The target is a two-component system response regulator from Bacteroidota, possibly just one domain of it.

Target sequence: MNERKKVLIVEDTKMLRMSLEVILQETYEVAGAADGNEALEILRSFTPDIILLDLMLPYPLDGFSLLRLFKSSPTTNRVPVIIISGMSGDDKIIQGLELGANDFMVKPIKSKELLLKIRNLTGIVQINEENAKQKRLLSTRGSSNGNSKDFFEDSFEAIVEKLNEDELNTIPAIAKKMSVSVSTLERMIKAKYKMTPKQYITEIKLMKAEVLLRQGNTSVKQVSFQSGFNSVAYFCHCFKKKYGKPPKAYAANFVGK

Starting minibinder: PDPDVVRRVRENHRELAARLGPRNDTVMLTASIFEEAMDTGNESLMRSLLRLLQYLVAEARAQ

Predicted complex (target, then binder):
């Protein structure tokens, strides 16, 4: 109750780093580093609950290299990272999120947004670690994650495979399980699949429905429910749009085989 | 918050913006900290912001 969460700030601009310390020191124990070497030295004796990482750090350890180190080390790989970028361009933000960053901010930094993102991520990660003690890790069992450079895709695919479970039917629920913000999840789905999150989830549900129909399940209502749809009428509409036939007509091809 | 402290914050922030530019990342963040302190009535934060701005203006003057 009296122990404050710990924030590591990695930012090379002194005036900006001091300003971040002022707002964050009201609530958190804060350490600031001007570059990657300072950050690594601080980490020897300071165990952060979250890291704010500017992607544009001076040579030799740029922000992407440092993020990769954090996410590959056993002592820091579960620490959430918010990346900070001076550019709104999707390429650098996407790269950081692929390396395992949990959220992002574009400069100029707004205090209310920063405080909210830190509170959300430190609450989410703490809950997930407590749950992992009781239930084992949620996300990595069915994924190909050896030395993978795309942590987002590996985690997302594992969670999407389990979409029929009640607790994972919504975009916010998926984001929570991935320990990322909803805005991060939406941005990455659009970047990776060129779809809205809702479109992508619907596509996956329809693919599951098609498999169920191939397996001989003749109840359109059961298939709709087992695929995660809340409306049989909406399911039938979407299925016909994707596969060219209503589900019942589609299933007729497999009856008696 | 204390009106005299608020006035001093505004004065120092205006000078910082004039020296660094109104779109400078530090100028923008300190403006956001001011809004947070005003919205929450946080006098401690406002006084910490004043001390920070006085330091930053002094550094900006020294170049």
């Amino acid at each position: 109750m009296n122990e404050r969460k710990k924030v590591l700030i990695v930012e090379d601009t002194k005036m900006l780093r001091m300003s971040l310390e002022v707002i964050l020191q009201e609530t958190y124990e804060v350490a600031g580093a001007a570059d990657g070497n300072e950050a690594l030295e601080i980490l020897r004796s300071f165990t952060p609950d979250i890291i704010l990482l500017d992607l544009m750090l001076p040579y030799p350890l740029d922000g992407f290299s440092l993020l990769r180190l954090f996410k590959s080390s056993p002592t820091t790989n579960r620490v959430p990272v918010i990346i900070i970028s001076g550019m709104s361009g999707d390429d650098k933000i996407i790269q950081g999120l692929e390396l395992g960053a949990n959220d992002f901010m574009v400069k100029p930094i707004k205090s209310k947004e920063l405080l909210l993102k830190i509170r959300n991520l430190t609450g989410i990660v703490q809950i997930n670690e407590e749950n992992a003690k009781q239930k084992r890790l949620l996300s990595t069992r069915g994924s190909s994650n050896g030395n993978s450079k795309d942590f987002f895709e590996d985690s997302f695919e594992a969670i999407v495979e389990k979409l029929n479970e009640d607790e994972l039917n919504t975009i916010p629920a998926i984001a929570k399980k991935m320990s990322v913000s909803v805005s991060t999840l939406e941005r990455m789905i659009k970047a990776k699949y060129k779809m809205t999150p809702k479109q992508y989830i619907t596509e996956i549900k329809l693919m599951k429905a098609e498999v169920l129909l191939r397996q001989g399940n003749t109840s359109v209502k059961q298939v709709s429910f087992q695929s995660g749809f809340n409306s049989v009428a909406y399911f039938c509409h979407c299925f016909k749009k994707k596969y060219g036939k209503p589900p019942k007509a589609y299933a007729a091809n497999f009856v008696g085989k | 918050p204390d009106p005299d402290v608020v006035r001093r914050v505004r004065e120092n922030h205006r000078e910082l913006a004039a020296r660094l530019g109104p779109r400078n990342d530090t100028v923008m963040l300190t403006a956001s900290i001011f809004e947070e302190a005003m919205d929450t009535g946080n006098e401690s934060l406002m006084r910490s912001l004043l001390r920070l701005l006085q330091y930053l203006v002094a550094e900006a003057r020294a170049q």

All structures and changes in binding described here come from computation, not from measurement.

## Variant 1: L52F/Y55M

Both mutations are in the binder's third helix, where L52 rests against target M18, S19 and V22, and Y55 hydrogen-bonds to target K14 and touches M18. The pair is predicted to be severely damaging. The binder no longer adopts a credible bound position. A rigid ring at 52 may not fit the space leucine fills, though neither mutation is tested alone.

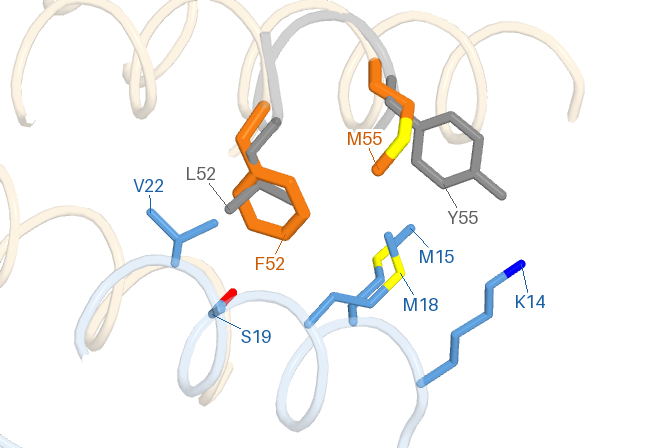
L52F/Y55M near target K14, M15, M18, S19 and V22, with old side chains in gray, new ones in orange and target residues in blue. These views use one predicted model apiece and draw its polar contacts as dashes; a bond that most other predictions lack is treated as absent in the text.

## Variant 2: S48T

Binder S48, also in the third helix, only grazes target V22 and E26. With threonine here, the design is predicted to bind more weakly. T48 meets V22, while binder L45 loses contact with it, so the added methyl group may just displace a neighbor.

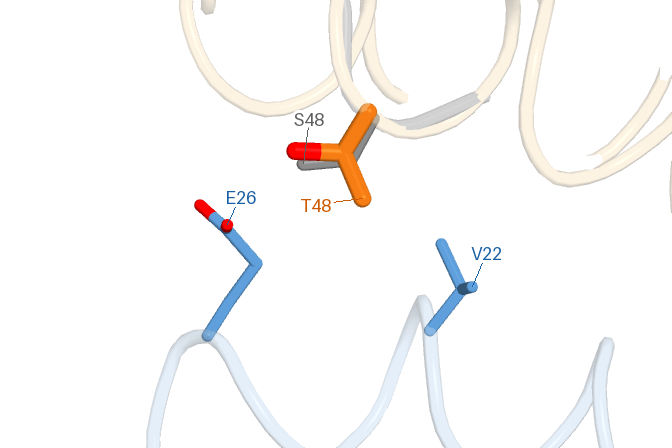
S48T beside target V22 and E26.

## Variant 3: L29I/L45Q

L29, in the binder's second helix, nestles among target L16, S19, L20 and I109, while binder L45 covers target V22, I23 and E26. Changing both is expected to hurt badly. No reliable binding arrangement emerges. Branching near the backbone at 29 or a polar amide at 45 could each spoil a largely hydrophobic fit.

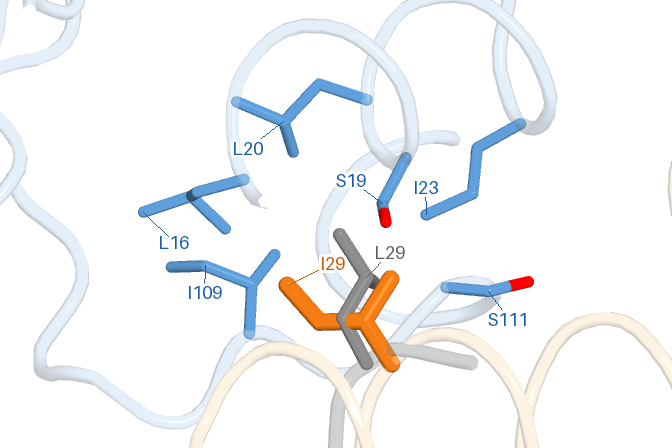
L29I among target L16, S19, L20, I23 and I109.

## Variant 4: S32V

S32, in the binder's second helix, touches target K110 and hydrogen-bonds to target S111, including its backbone. Valine is predicted to destabilize the complex greatly. The binder's placement becomes uncertain, probably because valine lacks the hydroxyl for these bonds and adds bulk close to the target's main chain.

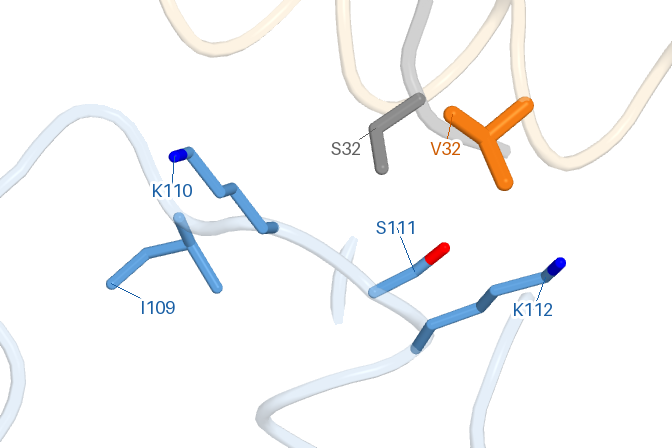
S32V next to target I109, K110, S111 and K112.

## Variant 5: D25R

Binder D25, early in the second helix, lies against target L16 and K107. The predicted effect of arginine is strongly negative. No dependable complex is found. A long, positive side chain probably suits the space beside K107 less well than a short, negative one.

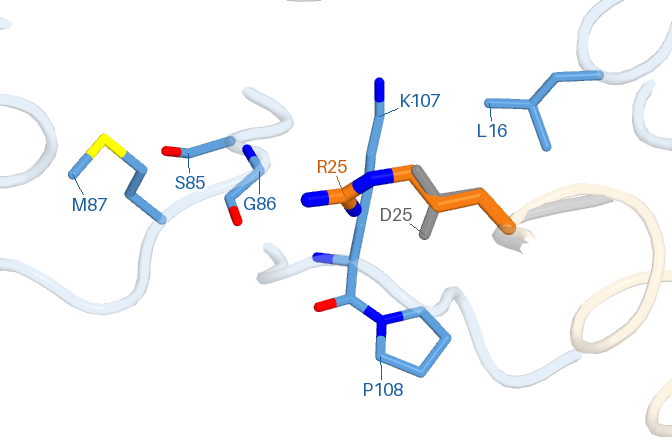
D25R, overlaid on the earlier design's pose, near target L16, M87, K107 and P108.

## Variant 6: D25I/L52M

This variant replaces binder D25, next to target L16 and K107, and binder L52, next to target M18, S19 and V22. It is predicted to bind far more weakly. The contacts cannot be read with confidence. Isoleucine removes the negative charge near K107 and methionine puts a more flexible chain at 52, and either could be responsible.

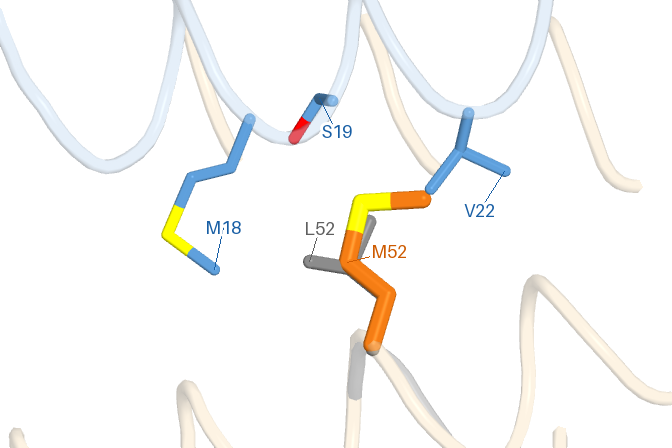
L52M, overlaid on the earlier design's pose, with target M18, S19 and V22.

## Variant 7: R19Y

R19 is in the binder's first helix and has no consistent contact with the target. Tyrosine is predicted to be advantageous, and this becomes the best design so far. Y19 makes no lasting contact either, so the contacts do not explain the gain. An indirect effect on the binder's own fold is possible.

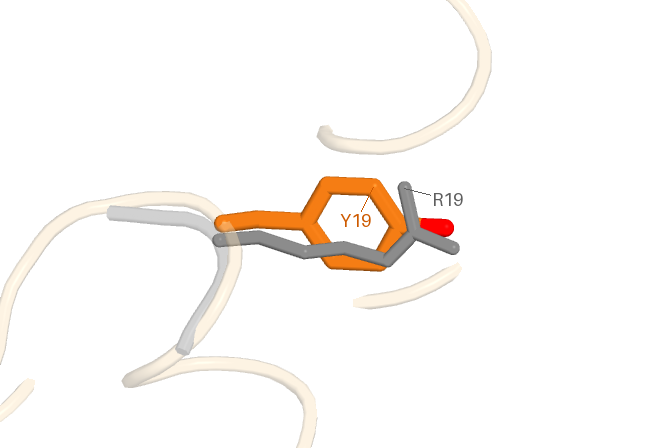
R19Y, with no target residue close enough to be drawn.

## Variant 8: M28L/I33M

On the R19Y design, two residues of the binder's second helix change. M28 touches target P108, and I33 lies against target S19 and I23 while its backbone hydrogen-bonds to target S111. The pair is predicted to destabilize the complex. L28 and M33 keep those contacts, and M33 also reaches target V22, which binder L45 lets go. The longer methionine may crowd L45, but M28L could also contribute.

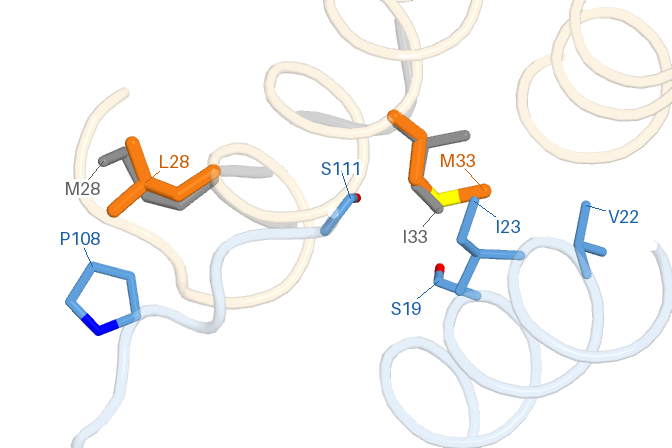
M28L/I33M with target S19, V22, I23, P108 and S111.

## Variant 9: L45T/L52M

These two binder leucines flank target V22, with L45 also reaching target I23 and E26, and L52 reaching M18 and S19. Replacing them is predicted to be very damaging. The binder finds no convincing position. Threonine is probably too short and polar to stand in for L45, although L52M, also present in variant 6, may share the blame.

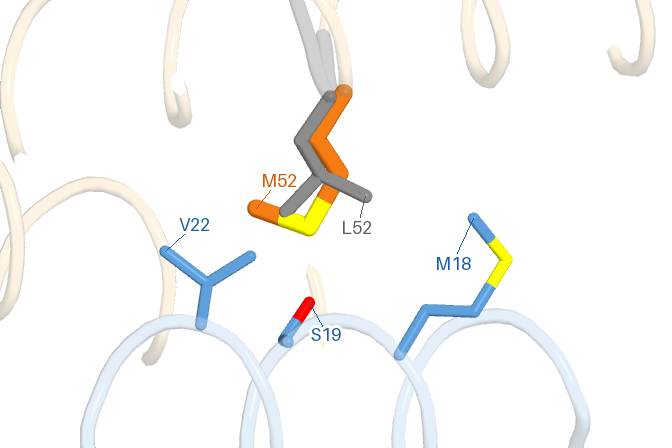
L52M facing target M18, S19 and V22.

## Variant 10: L56Q/A60R

Near the end of the binder's third helix, L56 rests on target M15, which binder A60 only brushes. The predicted effect of the two mutations is negative. Both new residues touch M15, and Q56 adds hydrogen bonds to its backbone and to target S19. These bonds may not repay the cost of taking an amide out of water, or the charged R60 may suit the methionine poorly.

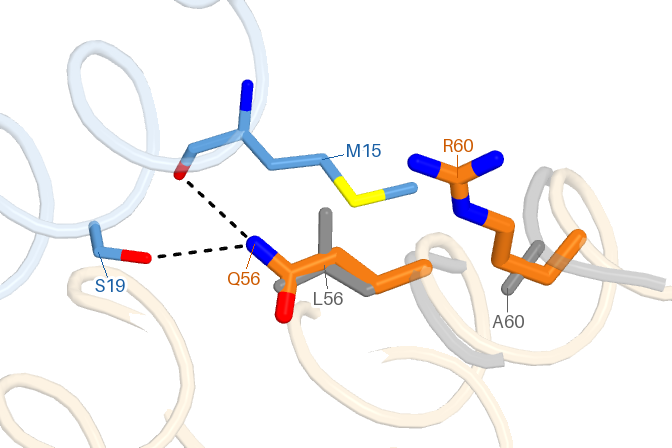
L56Q/A60R around target M15 and S19.

## Variant 11: L45V

Here binder L45, which spans target V22, I23 and E26, changes alone. The design is predicted to bind much more weakly. V45 touches only E26. Binder L29 and E36 gain contacts with target I23 and K112 respectively, but binder S32 and I33 each lose a hydrogen bond to target S111. The shorter side chain seems to let the binder shift, disturbing the interface well beyond position 45.

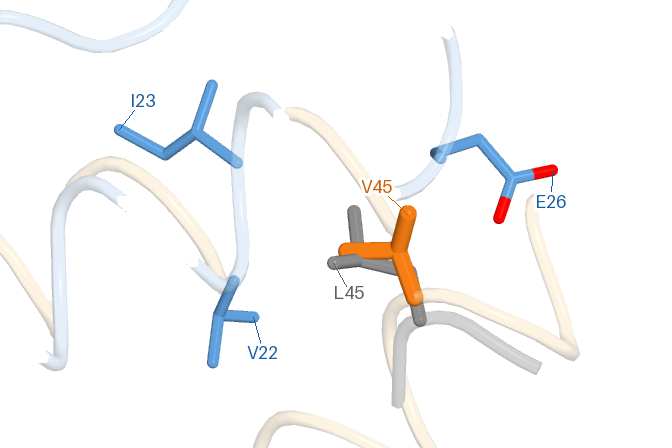
L45V with target V22, I23 and E26.

## Variant 12: M28N/S32H

Binder M28 touches target P108, and a helical turn away, binder S32 hydrogen-bonds to target S111. This combination is expected to hurt substantially. No trustworthy bound structure results. Histidine is probably too large for the serine's place, and asparagine offers the proline less hydrophobic surface, but their effects cannot be separated.

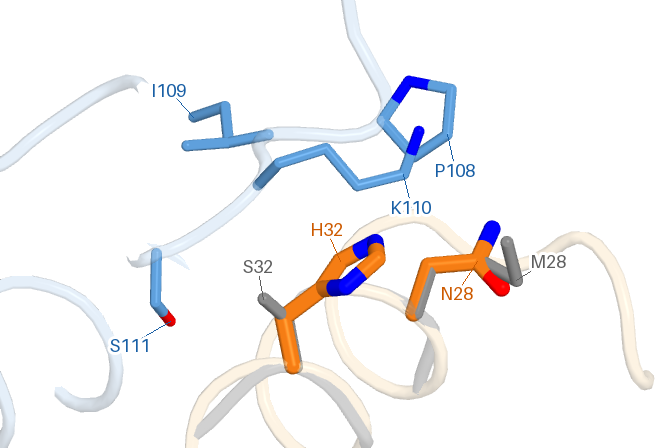
M28N/S32H, overlaid on the earlier design's pose, along target P108, I109, K110 and S111.

## Variant 13: D25V/S32T

The mutations replace binder D25, beside target L16 and K107, and binder S32, the partner of target S111. Together they are predicted to be highly damaging. How the binder sits is again unresolved. Threonine keeps a hydroxyl but branches like the valine of variant 4, hinting that space at 32 is tight. Losing the charge at 25 could equally account for the result.

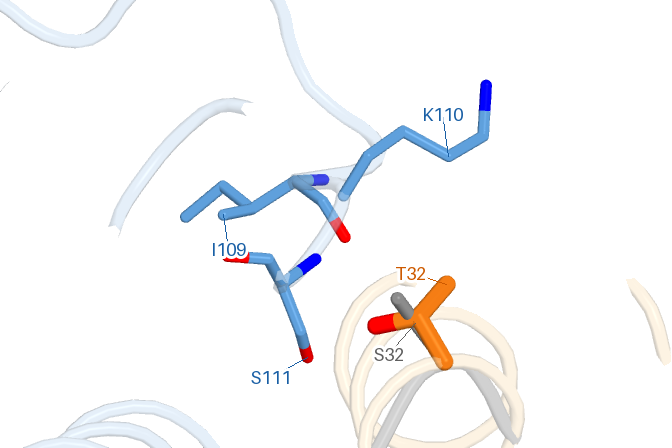
S32T, overlaid on the earlier design's pose, beside target I109, K110 and S111.

## Variant 14: Y55E/E59F

In the binder's third helix, Y55 hydrogen-bonds to target K14 and leans on K14 and M18, while E59 barely reaches target K14 and M15. The pair is predicted to bind more tightly and joins R19Y in the best design so far. E55 keeps the M18 contact but not those with K14, F59 settles against M15, and binder L56 now also touches M18. Better hydrophobic coverage of the two methionines is a plausible cause, though neither mutation can be credited alone.

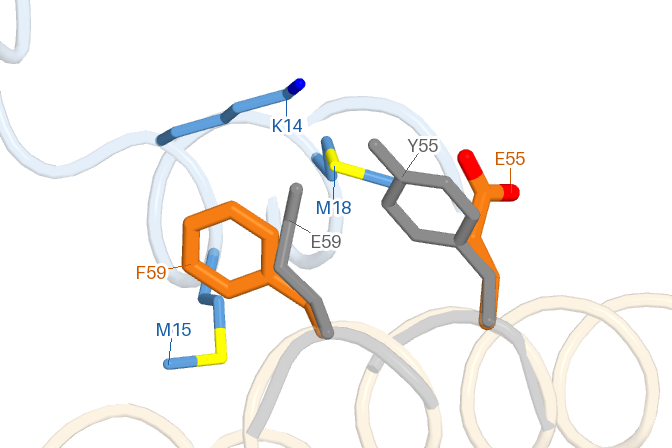
Y55E/E59F with target K14, M15 and M18.

## Variant 15: D39E/L56F

In the R19Y/Y55E/E59F design, binder D39 in the second helix makes no regular target contact, and binder L56 lies on target M15 and M18. The mutations are predicted to be tolerated, with no clear gain, and are not kept. E39 forms a salt bridge with target K112, and F56 touches both methionines, while binder E55 loses M18. The salt bridge may be too exposed to water to add much.

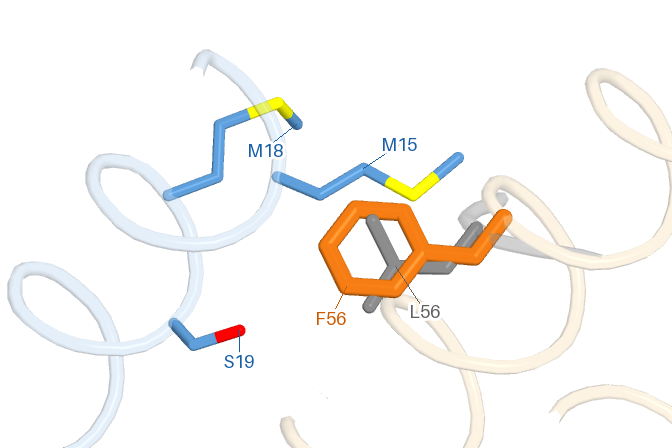
L56F near target M15, M18 and S19.

## Variant 16: L29W/L56I

Binder L29 is enclosed by target L16, S19, L20 and I109, and binder L56 contacts target M15 and M18. These substitutions are predicted to destabilize the complex severely. No well-defined binding mode remains. Tryptophan likely overfills the site at 29, although the branched isoleucine at 56 may contribute.

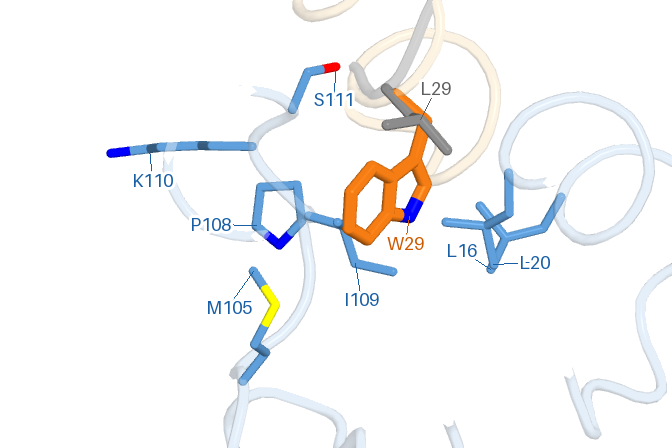
L29W, overlaid on the earlier design's pose, among target L16, L20, M105, P108 and I109.

## Variant 17: L56F

Binder L56, against target M15 and M18, now changes by itself. The predicted effect is neutral, so leucine stays. F56 contacts both methionines, and binder E55 again loses M18, suggesting that the ring merely takes over its neighbor's share of the surface. The similar outcome of variant 15 implies that D39E added little there.

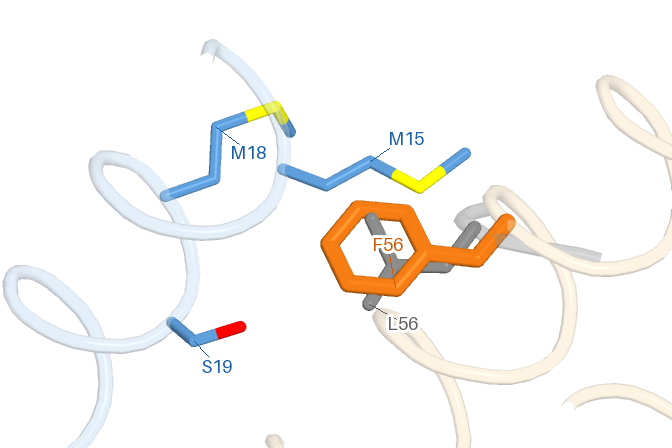
L56F against target M15, M18 and S19.

## The final design

The best design overall is variant 14, carrying R19Y/Y55E/E59F. It is predicted to bind far more tightly than the starting minibinder.

Final sequence: PDPDVVRRVRENHRELAAYLGPRNDTVMLTASIFEEAMDTGNESLMRSLLRLLQELVAFARAQ

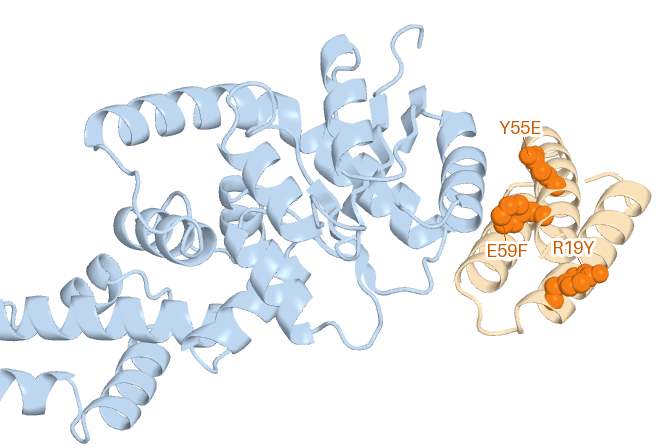
The final complex, with the target in pale blue, the binder in pale orange and side chains that differ from the start as orange spheres.

## What this target wants

The predictions favor a binder whose second and third helices cover the hydrophobic face running from target M15 to I23, with the second also following the target's K107 to S111 stretch. Binder L29, I33, L45 and L52 form the center. Leucine is favored at 45, where valine seems too short. At 29 and 52, every replacement came in a variant predicted to be far weaker, though always with a second mutation, so leucine is the cautious choice.

Around this center, the predictions favor a small hydrogen-bonding serine at binder 32, facing target S111, and aspartate at binder 25, near target K107. Branched or bulky residues at 32, arginine at 25 and threonine at 48 are best avoided. In the final model, binder T26 also hydrogen-bonds to the backbone of target L16, and binder N42 and S44 to target E26, but these positions are untested.

The predicted gains lie at the margins. Target M15 and M18 appear to prefer hydrophobic cover, with leucine or phenylalanine at binder 56 and phenylalanine at 59 paired with glutamate at 55. Tyrosine at binder 19 is favored without touching the target. Extra polar contacts are no guarantee of progress, as neither the variant with new hydrogen bonds at 56 nor the one with a salt bridge at 39 is predicted to bind more tightly.